# Fitting a nanobody to an addiction module antidote protein

How can a binder cover exposed hydrocarbon and aromatic groups while accommodating the charges beside them? That is the problem posed by this largely helical site on an addiction module antidote protein from Alphaproteobacteria. All structures here, and all judgments of whether binding rises, falls or holds, are computed rather than measured.

Target sequence, possibly a single domain: MQSSELIHQLTDQPLVRDLSVEAAQAVLALRYCILCRRGERDPMPELERRWGNILAARRYRLVVEAIGHMWPEPFAVAPPCCPRVSFDEALLAAIVGAASRRDRVHFDWLTAEMLGSDAREMLFVALENFIRARAPRRV

Starting nanobody: QVQLQESGGGLVQPGGSLRLSCAASGSVLGISIEGWYRQAPGKQRELVAAIIAGELTNYADSVKGRFTISRDNAKNTVYLQMNSLKPEDTAVYYCTALRYRARNPYWGQGTQVTVSS

A model of the two together, with the target as the first chain:
Amino acid sequence: MQSSELIHQLTDQPLVRDLSVEAAQAVLALRYCILCRRGERDPMPELERRWGNILAARRYRLVVEAIGHMWPEPFAVAPPCCPRVSFDEALLAAIVGAASRRDRVHFDWLTAEMLGSDAREMLFVALENFIRARAPRRV
Amino acid sequence: QVQLQESGGGLVQPGGSLRLSCAASGSVLGISIEGWYRQAPGKQRELVAAIIAGELTNYADSVKGRFTISRDNAKNTVYLQMNSLKPEDTAVYYCTALRYRARNPYWGQGTQVTVSS
């Protein structure tokens, strides 16, 4: 088997259905935001519906903007209907998970190759703010 | 540079268990995919299991339900728990690690697993 085929096998496996609910929602929301950007449409109504919460939707949009400004290359997403995650989407799922656990060490492990320390801090805070806003509140 | 060191291979009877370990050292930040491949003599190297970002797992069909990949983030060590071993599992097992968007993974030197009566 050629080296490129071995790498493809290694990278081409996770299903969206195998993600946690929180991670899957974040991945699918990113696909939607990119689709909206291409079509010059406002993603906010669907983001609000997705989490039932305008604050969470706003904070998620800040996460998307942070990634778009700071990531060294365009963040690669799969087509909206694709049952598999891309590699970048799997990374998003993992950093959402790390931020949910407040696991900064694992977040740094995952992102240090792509982001300098200031950028990592900004993204981690943005993720924590989104996750905090997403969590149910009993008011 | 990343160095990968496998351990835990050996001779085991059919139905037995082994746990392989792959300790990573060196410049380990930025590794985002880790996995195990195996190669039997005269055969192509094949994927056994992968773990993406320390969390998402994938398995070859031939090992699903019998093998489990896991990671200890604090030790930068990846494990392959192999249960219900069959003679067909006999191979050299290689651990691998891939940096974000890299084209060339790091490979360990391999550890022999032999399943024989």
């Amino acid at each position: 088997m050629q080296s490129s085929e071995l790498i493809h096998q290694l990278t081409d496996q996770p299903l969206v259905r195998d993600l946690s609910v929180e991670a899957a929602q974040a991945v699918l929301a990113l696909r939607y935001c990119i689709l909206c950007r291409r079509g010059e449409r406002d993603p906010m109504p669907e983001l609000e519906r997705r989490w039932g919460n305008i604050l969470a939707a706003r904070r998620y949009r800040l996460v998307v903007e942070a990634i778009g400004h700071m990531w060294p290359e365009p963040f690669a997403v799969a087509p909206p209907c694709c049952p598999r995650v891309s590699f970048d989407e799997a990374l998003l799922a993992a950093i959402v998970g790390a931020a949910s656990r407040r696991d900064r060490v694992h977040f740094d492990w995952l992102t240090a190759e792509m982001l300098g320390s200031d950028a990592r801090e900004m993204l981690f805070v943005a993720l924590e703010n989104f996750i905090r806003a997403r969590a149910p509140r009993r008011v | 540079q990343v160095q990968l060191q496998e351990s835990g291979g050996g001779l085991v009877q059919p139905g037995g268990s082994l746990r392989l370990s792959c300790a990573a050292s060196g410049s380990v930040l930025g590794i985002s995919i880790e996995g195990w491949y195996r190669q039997a003599p005269g055969k192509q190297r094949e994927l056994v299991a992968a773990i993406i970002a320390g969390e998402l797992t994938n398995y070859a069909d031939s090992v699903k339900g019998r093998f489990t990949i896991s990671r200890d983030n604090a030790k930068n060590t990846v494990y392959l728990q192999m249960n219900s071993l069959k003679p067909e599992d006999t191979a050299v097992y290689y651990c691998t690690a891939l940096r974000y968007r890299a084209r060339n993974p790091y490979w360990g030197q391999g550890t022999q697993v032999t399943v024989s009566s």

Numbering is sequential along each chain. Each design makes substitutions in the template, the best nanobody so far.

## 1. Y100V

Binder Y100, in CDR3, hydrogen-bonds to target W71 and D88 and rests against F87, L91 and M114. What does valine do here?

Result: It is expected to hurt greatly, and the template stays. No reliable complex emerges, perhaps because valine lacks tyrosine's reach and hydroxyl.

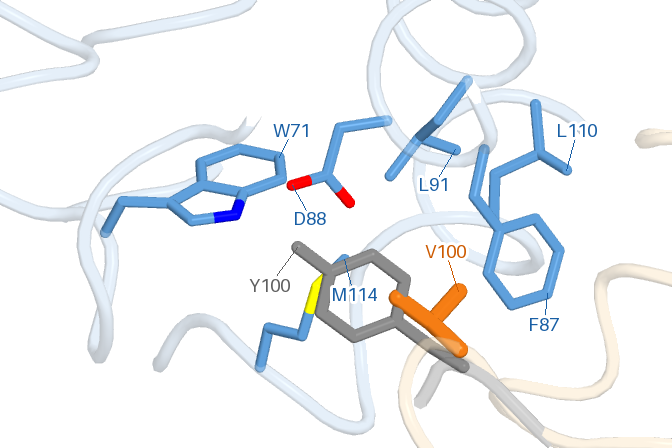
Y100V, with the old side chain gray, the new one orange, and target W71, F87, D88 and M114 blue. Each close-up shows one of several predicted models, with close polar atoms joined by dashes; the text counts only contacts that most of the models share.

## 2. I31L/L98F

Binder I31, in CDR1, touches target W109, while L98, in CDR3, touches target L10. What follows from changing both?

Result: Predicted binding is about the same, so the template stays. F98 reaches target I7 as well as L10, but L31 only grazes target W109. A gain and a loss may cancel.

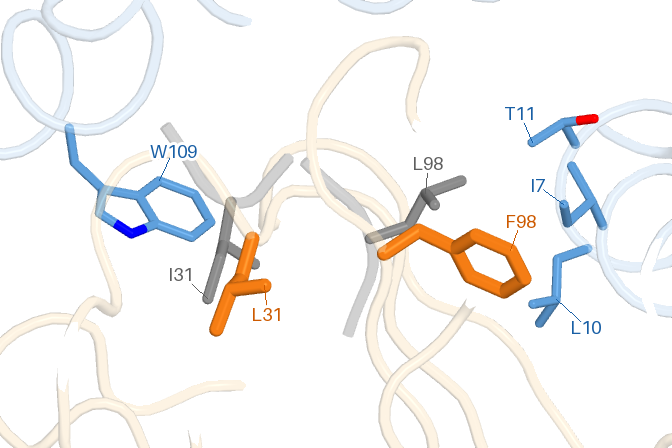
L98F and I31L with target I7, L10, T11 and W109.

## 3. L56F/R103S

Binder L56, in CDR2, lies against target P14, L19 and A90, and R103, in CDR3, brushes target I7. How do phenylalanine and serine compare?

Result: The pair is expected to help and enters the template. F56 keeps leucine's partners and adds target A93 and A94, while S103 makes little contact. Broader nonpolar coverage is a plausible reason, though neither substitution is tested alone.

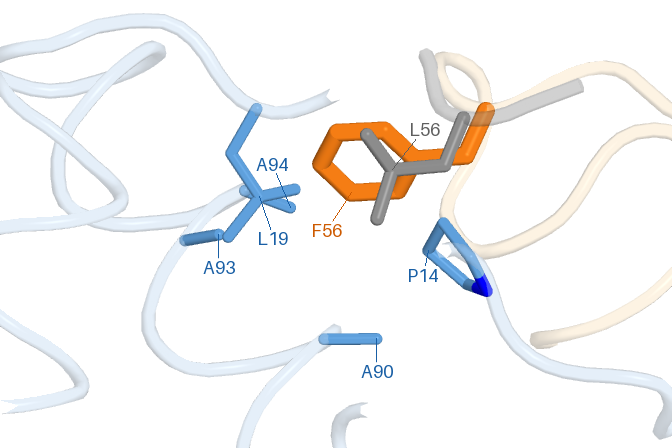
L56F with target P14, L19, A90, A93 and A94.

## 4. I31L/S32T

In CDR1, I31 meets target W109 and S32 meets target F87. What happens with leucine and threonine?

Result: This design is expected to help and becomes the template. T32 sits against target W109 and L110, while L31 only skims W109. Threonine's extra methyl may suit this nonpolar patch, but its share is not isolated.

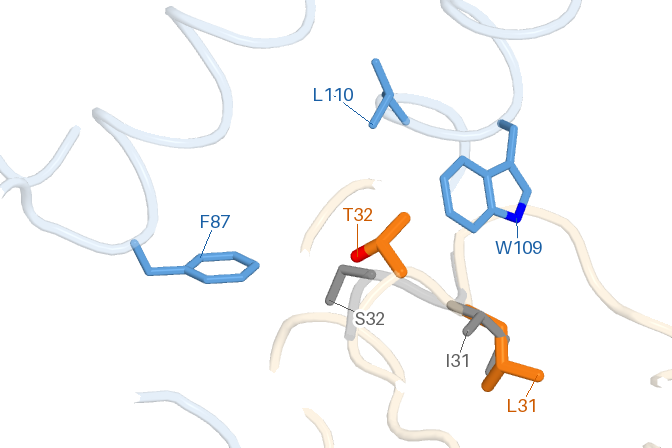
S32T and I31L with target F87, W109 and L110.

## 5. G35S/Y100I

Binder G35, in CDR1, grazes target L10, while Y100 touches target F87 and M114 and hydrogen-bonds to D88. How do serine and isoleucine fare?

Result: They are expected to hurt badly and are dropped. S35 finds no steady partner, and I100 keeps only target F87. Binder framework Y37 also loses its hydrogen bond to the target L6 backbone. Either substitution could be responsible.

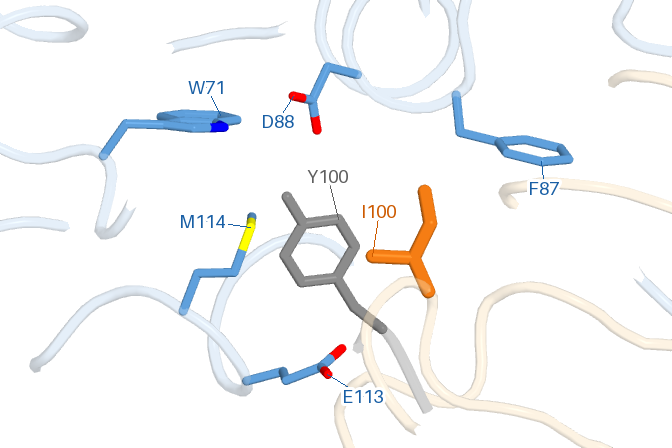
Y100I with target W71, F87, D88, E113 and M114.

## 6. G35T

Binder G35 has no side chain and hardly meets target L10. What if it becomes threonine?

Result: The substitution is expected to hurt greatly, and glycine stays. T35 makes no lasting contact, binder I33 leaves target L10 and T11, and binder Y37 loses the same hydrogen bond. A side chain here probably disturbs its neighbours' fit.

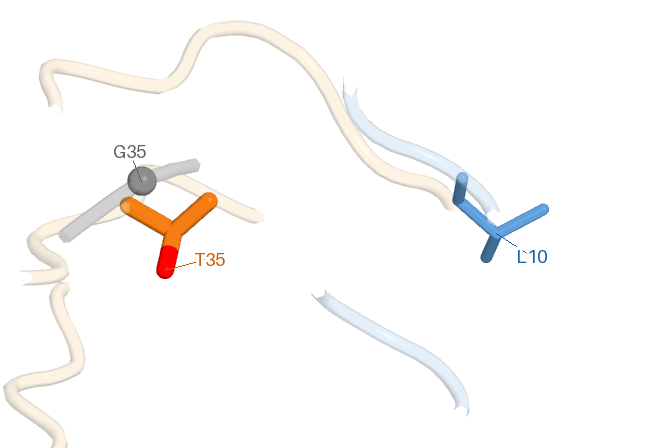
G35T beside target L10.

## 7. F56V/R101L

Binder F56 covers target P14, L19 and A90, and R101, in CDR3, brushes target E73. What comes of valine and leucine?

Result: Expected to hurt severely, the pair is discarded. The binder cannot be placed with confidence. Reduced nonpolar coverage, loss of a positive charge near acidic target residues, or both may be the cause.

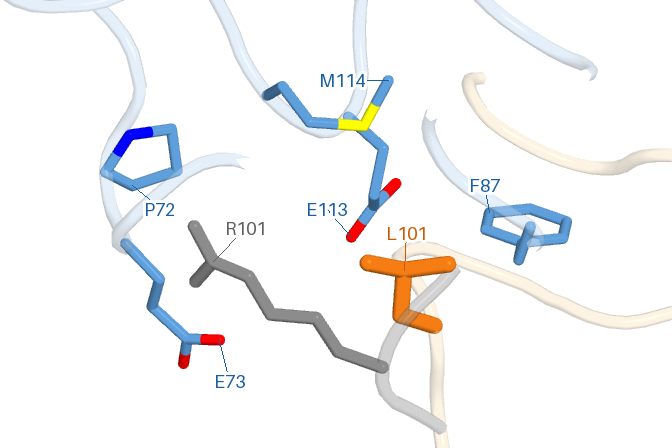
R101L laid onto the template's pose, with target P72, E73, E113 and M114.

## 8. L31Y

Binder L31 makes only glancing contact with target W109. What does tyrosine change?

Result: It is expected to be roughly neutral, and leucine stays. Y31 touches target F87, L91 and L110 and hydrogen-bonds to the backbones of F87 and W109. However, binder L29 leaves target W109 and A112, so the loop seems to trade one grip for another.

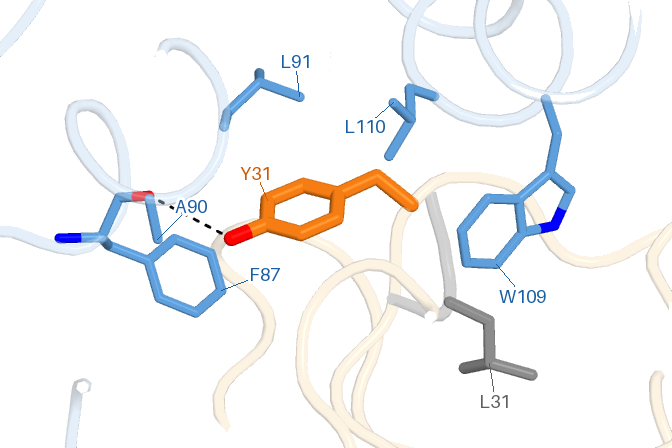
L31Y with target F87, L91, W109 and L110, the old binder laid onto the new pose.

## 9. F56L/S103R

Binder F56 rests on target P14, L19 and A90, and S103 grazes target I7. What if both starting residues return?

Result: The reversal is expected to hurt, so the template stands. L56 keeps the same partners, but binder A50 and I52 lose target L10 and T11, respectively. The ring may help seat CDR2, although arginine could also contribute.

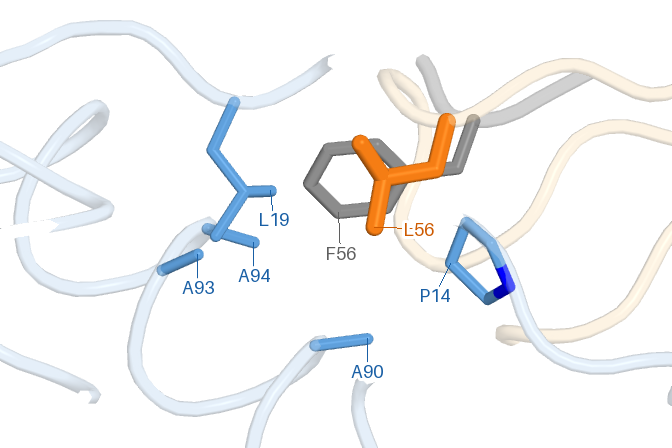
F56L with target P14, L19, A90, A93 and A94.

## 10. G54L/R101E

Binder G54, in CDR2, lightly touches target W109, as binder R101 does target E73. What do added bulk and a reversed charge do?

Result: Together they are expected to hurt greatly, and neither is kept. No dependable binding arrangement appears. Leucine may crowd the loop, or glutamate may repel target E73 and E113.

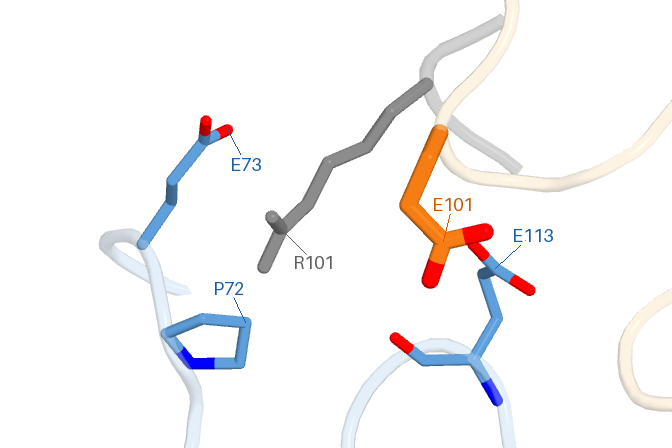
R101E laid onto the template's pose, with target P72, E73 and E113.

## 11. L98F

In this template, binder L98 only skims target I7, L10 and T11. How does phenylalanine fare alone?

Result: It is expected to help greatly and joins the template. F98 presses against target I7 and L10, probably filling space that leucine leaves open. In the framework, Y37 gains target M1 and shifts its hydrogen bond from target L6 to Q9, while N73 reaches target H106.

Design 2 includes the same substitution without a net gain, suggesting that its value depends on binder T32, F56 or S103. The ring's own contacts, alike in both, do not explain the difference.

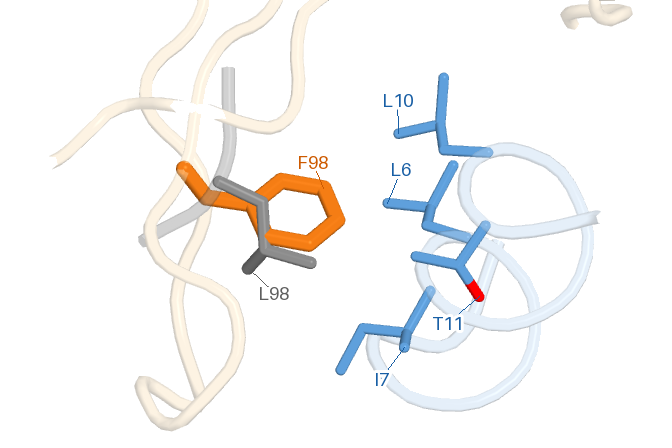
L98F with target L6, I7, L10 and T11.

## 12. G30A/N58F

Binder G30, in CDR1, shares a backbone hydrogen bond with target W109, and N58, in CDR2, brushes target Q9 and D12. What if both grow?

Result: The design is expected to hurt badly and is set aside. F58 reaches target Q13 and P14, but A30 loses the hydrogen bond, and binder V28, L29 and T32 lose contacts with target W109. The loop's shape may require glycine, though F58 could share the blame.

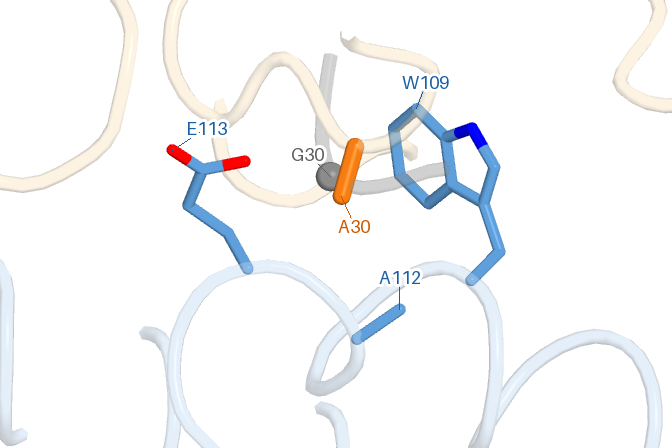
G30A with target W109, A112 and E113.

## 13. G35M

Binder G35 still only grazes target L10. What does a long, flexible side chain do?

Result: Methionine is expected to hurt greatly, so glycine remains. M35 does contact target L10, but binder Y37 loses target M1 and L10, and binder I33 loses target T11. As with serine and threonine, added bulk appears to displace neighbours.

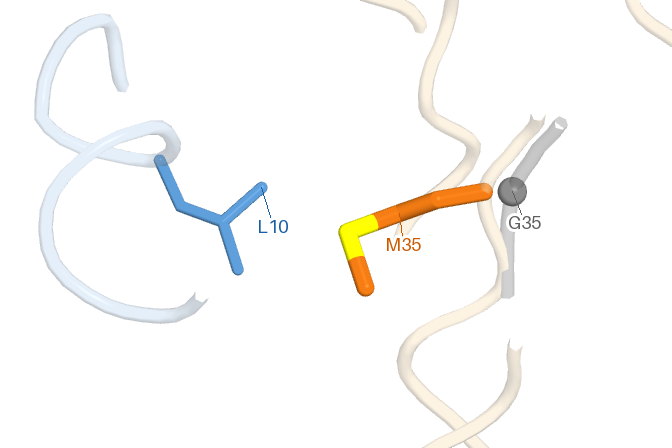
G35M beside target L10.

## 14. N58R/P105N

Binder N58 lightly meets target Q9 and D12, and P105, in CDR3, skims target S3 and L6. How do arginine and asparagine compare?

Result: They are expected to hurt severely and are not retained. R58 forms a salt bridge with target D12 and a hydrogen bond to the Q9 backbone, while binder N105 remains marginal. Binder Y37 and R101 lose target M1 and M114, respectively. These contacts hardly explain so large a drop, though losing proline's rigidity might.

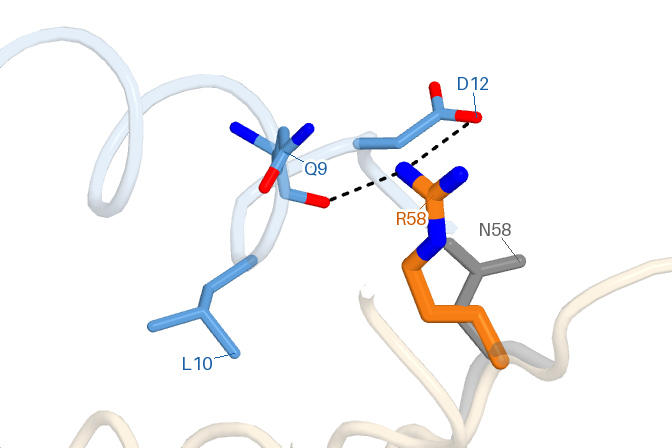
N58R with target Q9, L10 and D12.

## 15. E34V

Binder E34, in CDR1, leans on target W109. What if it becomes valine?

Result: Little change in binding is expected, and the template stays. V34 grazes target L10. Binder V28, L29 and G30 lose contacts with target W109, while binder I33 gains target I7 and binder A53 gains target A90 and L91. The exchanges may balance.

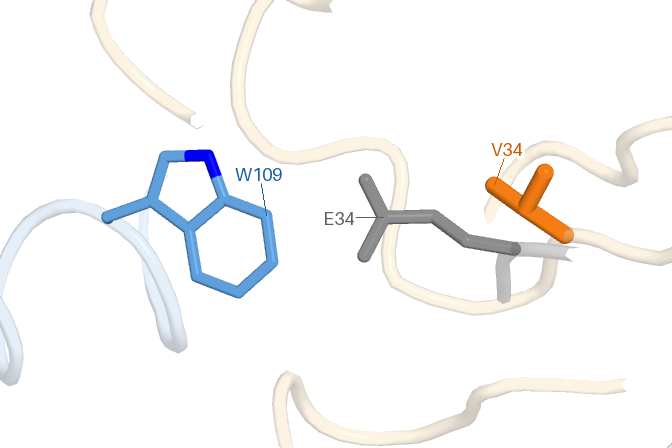
E34V beside target W109.

## What does this target want from a binder?

The best nanobody is design 11, carrying I31L/S32T/L56F/L98F/R103S. It is predicted to bind far better than the start, with a confidently modelled interface.

Final sequence: QVQLQESGGGLVQPGGSLRLSCAASGSVLGLTIEGWYRQAPGKQRELVAAIIAGEFTNYADSVKGRFTISRDNAKNTVYLQMNSLKPEDTAVYYCTAFRYRASNPYWGQGTQVTVSS

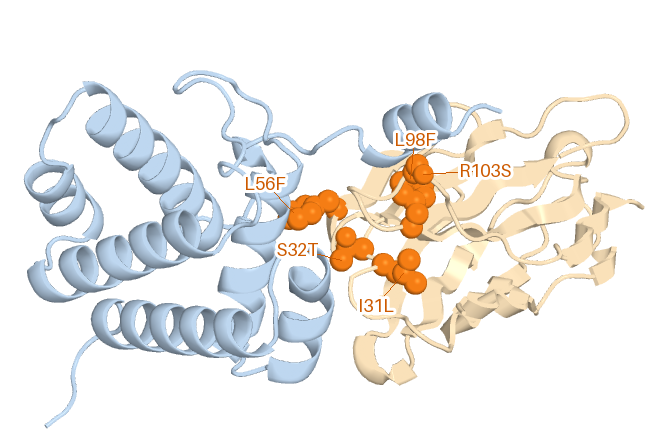
The final complex, with the target pale blue, the binder pale orange and side chains that differ from the start as orange spheres.

The predictions favor nonpolar and aromatic coverage of the target's L6, I7, L10 and T11, supplied by binder I33, Y37, A50, I52, F98 and W107. F98 gives the only gain traced to a single substitution, and it depends on context. They also favor binder F56 over target P14, L19 and A90, and T32 against target W109 and L110, although each arrives with a second substitution. Binder V28 and G30 hold target W109 through backbone hydrogen bonds, and binder Y100 sets a ring against target F87.

On the binder, the predictions argue against adding a side chain at 35 or replacing Y100 with a short, branched one. Paired substitutions suggest, less firmly, keeping G30, G54, N58, R101 and P105, while 31 tolerates tyrosine and 34 valine. A new contact is best judged together with what its neighbours lose.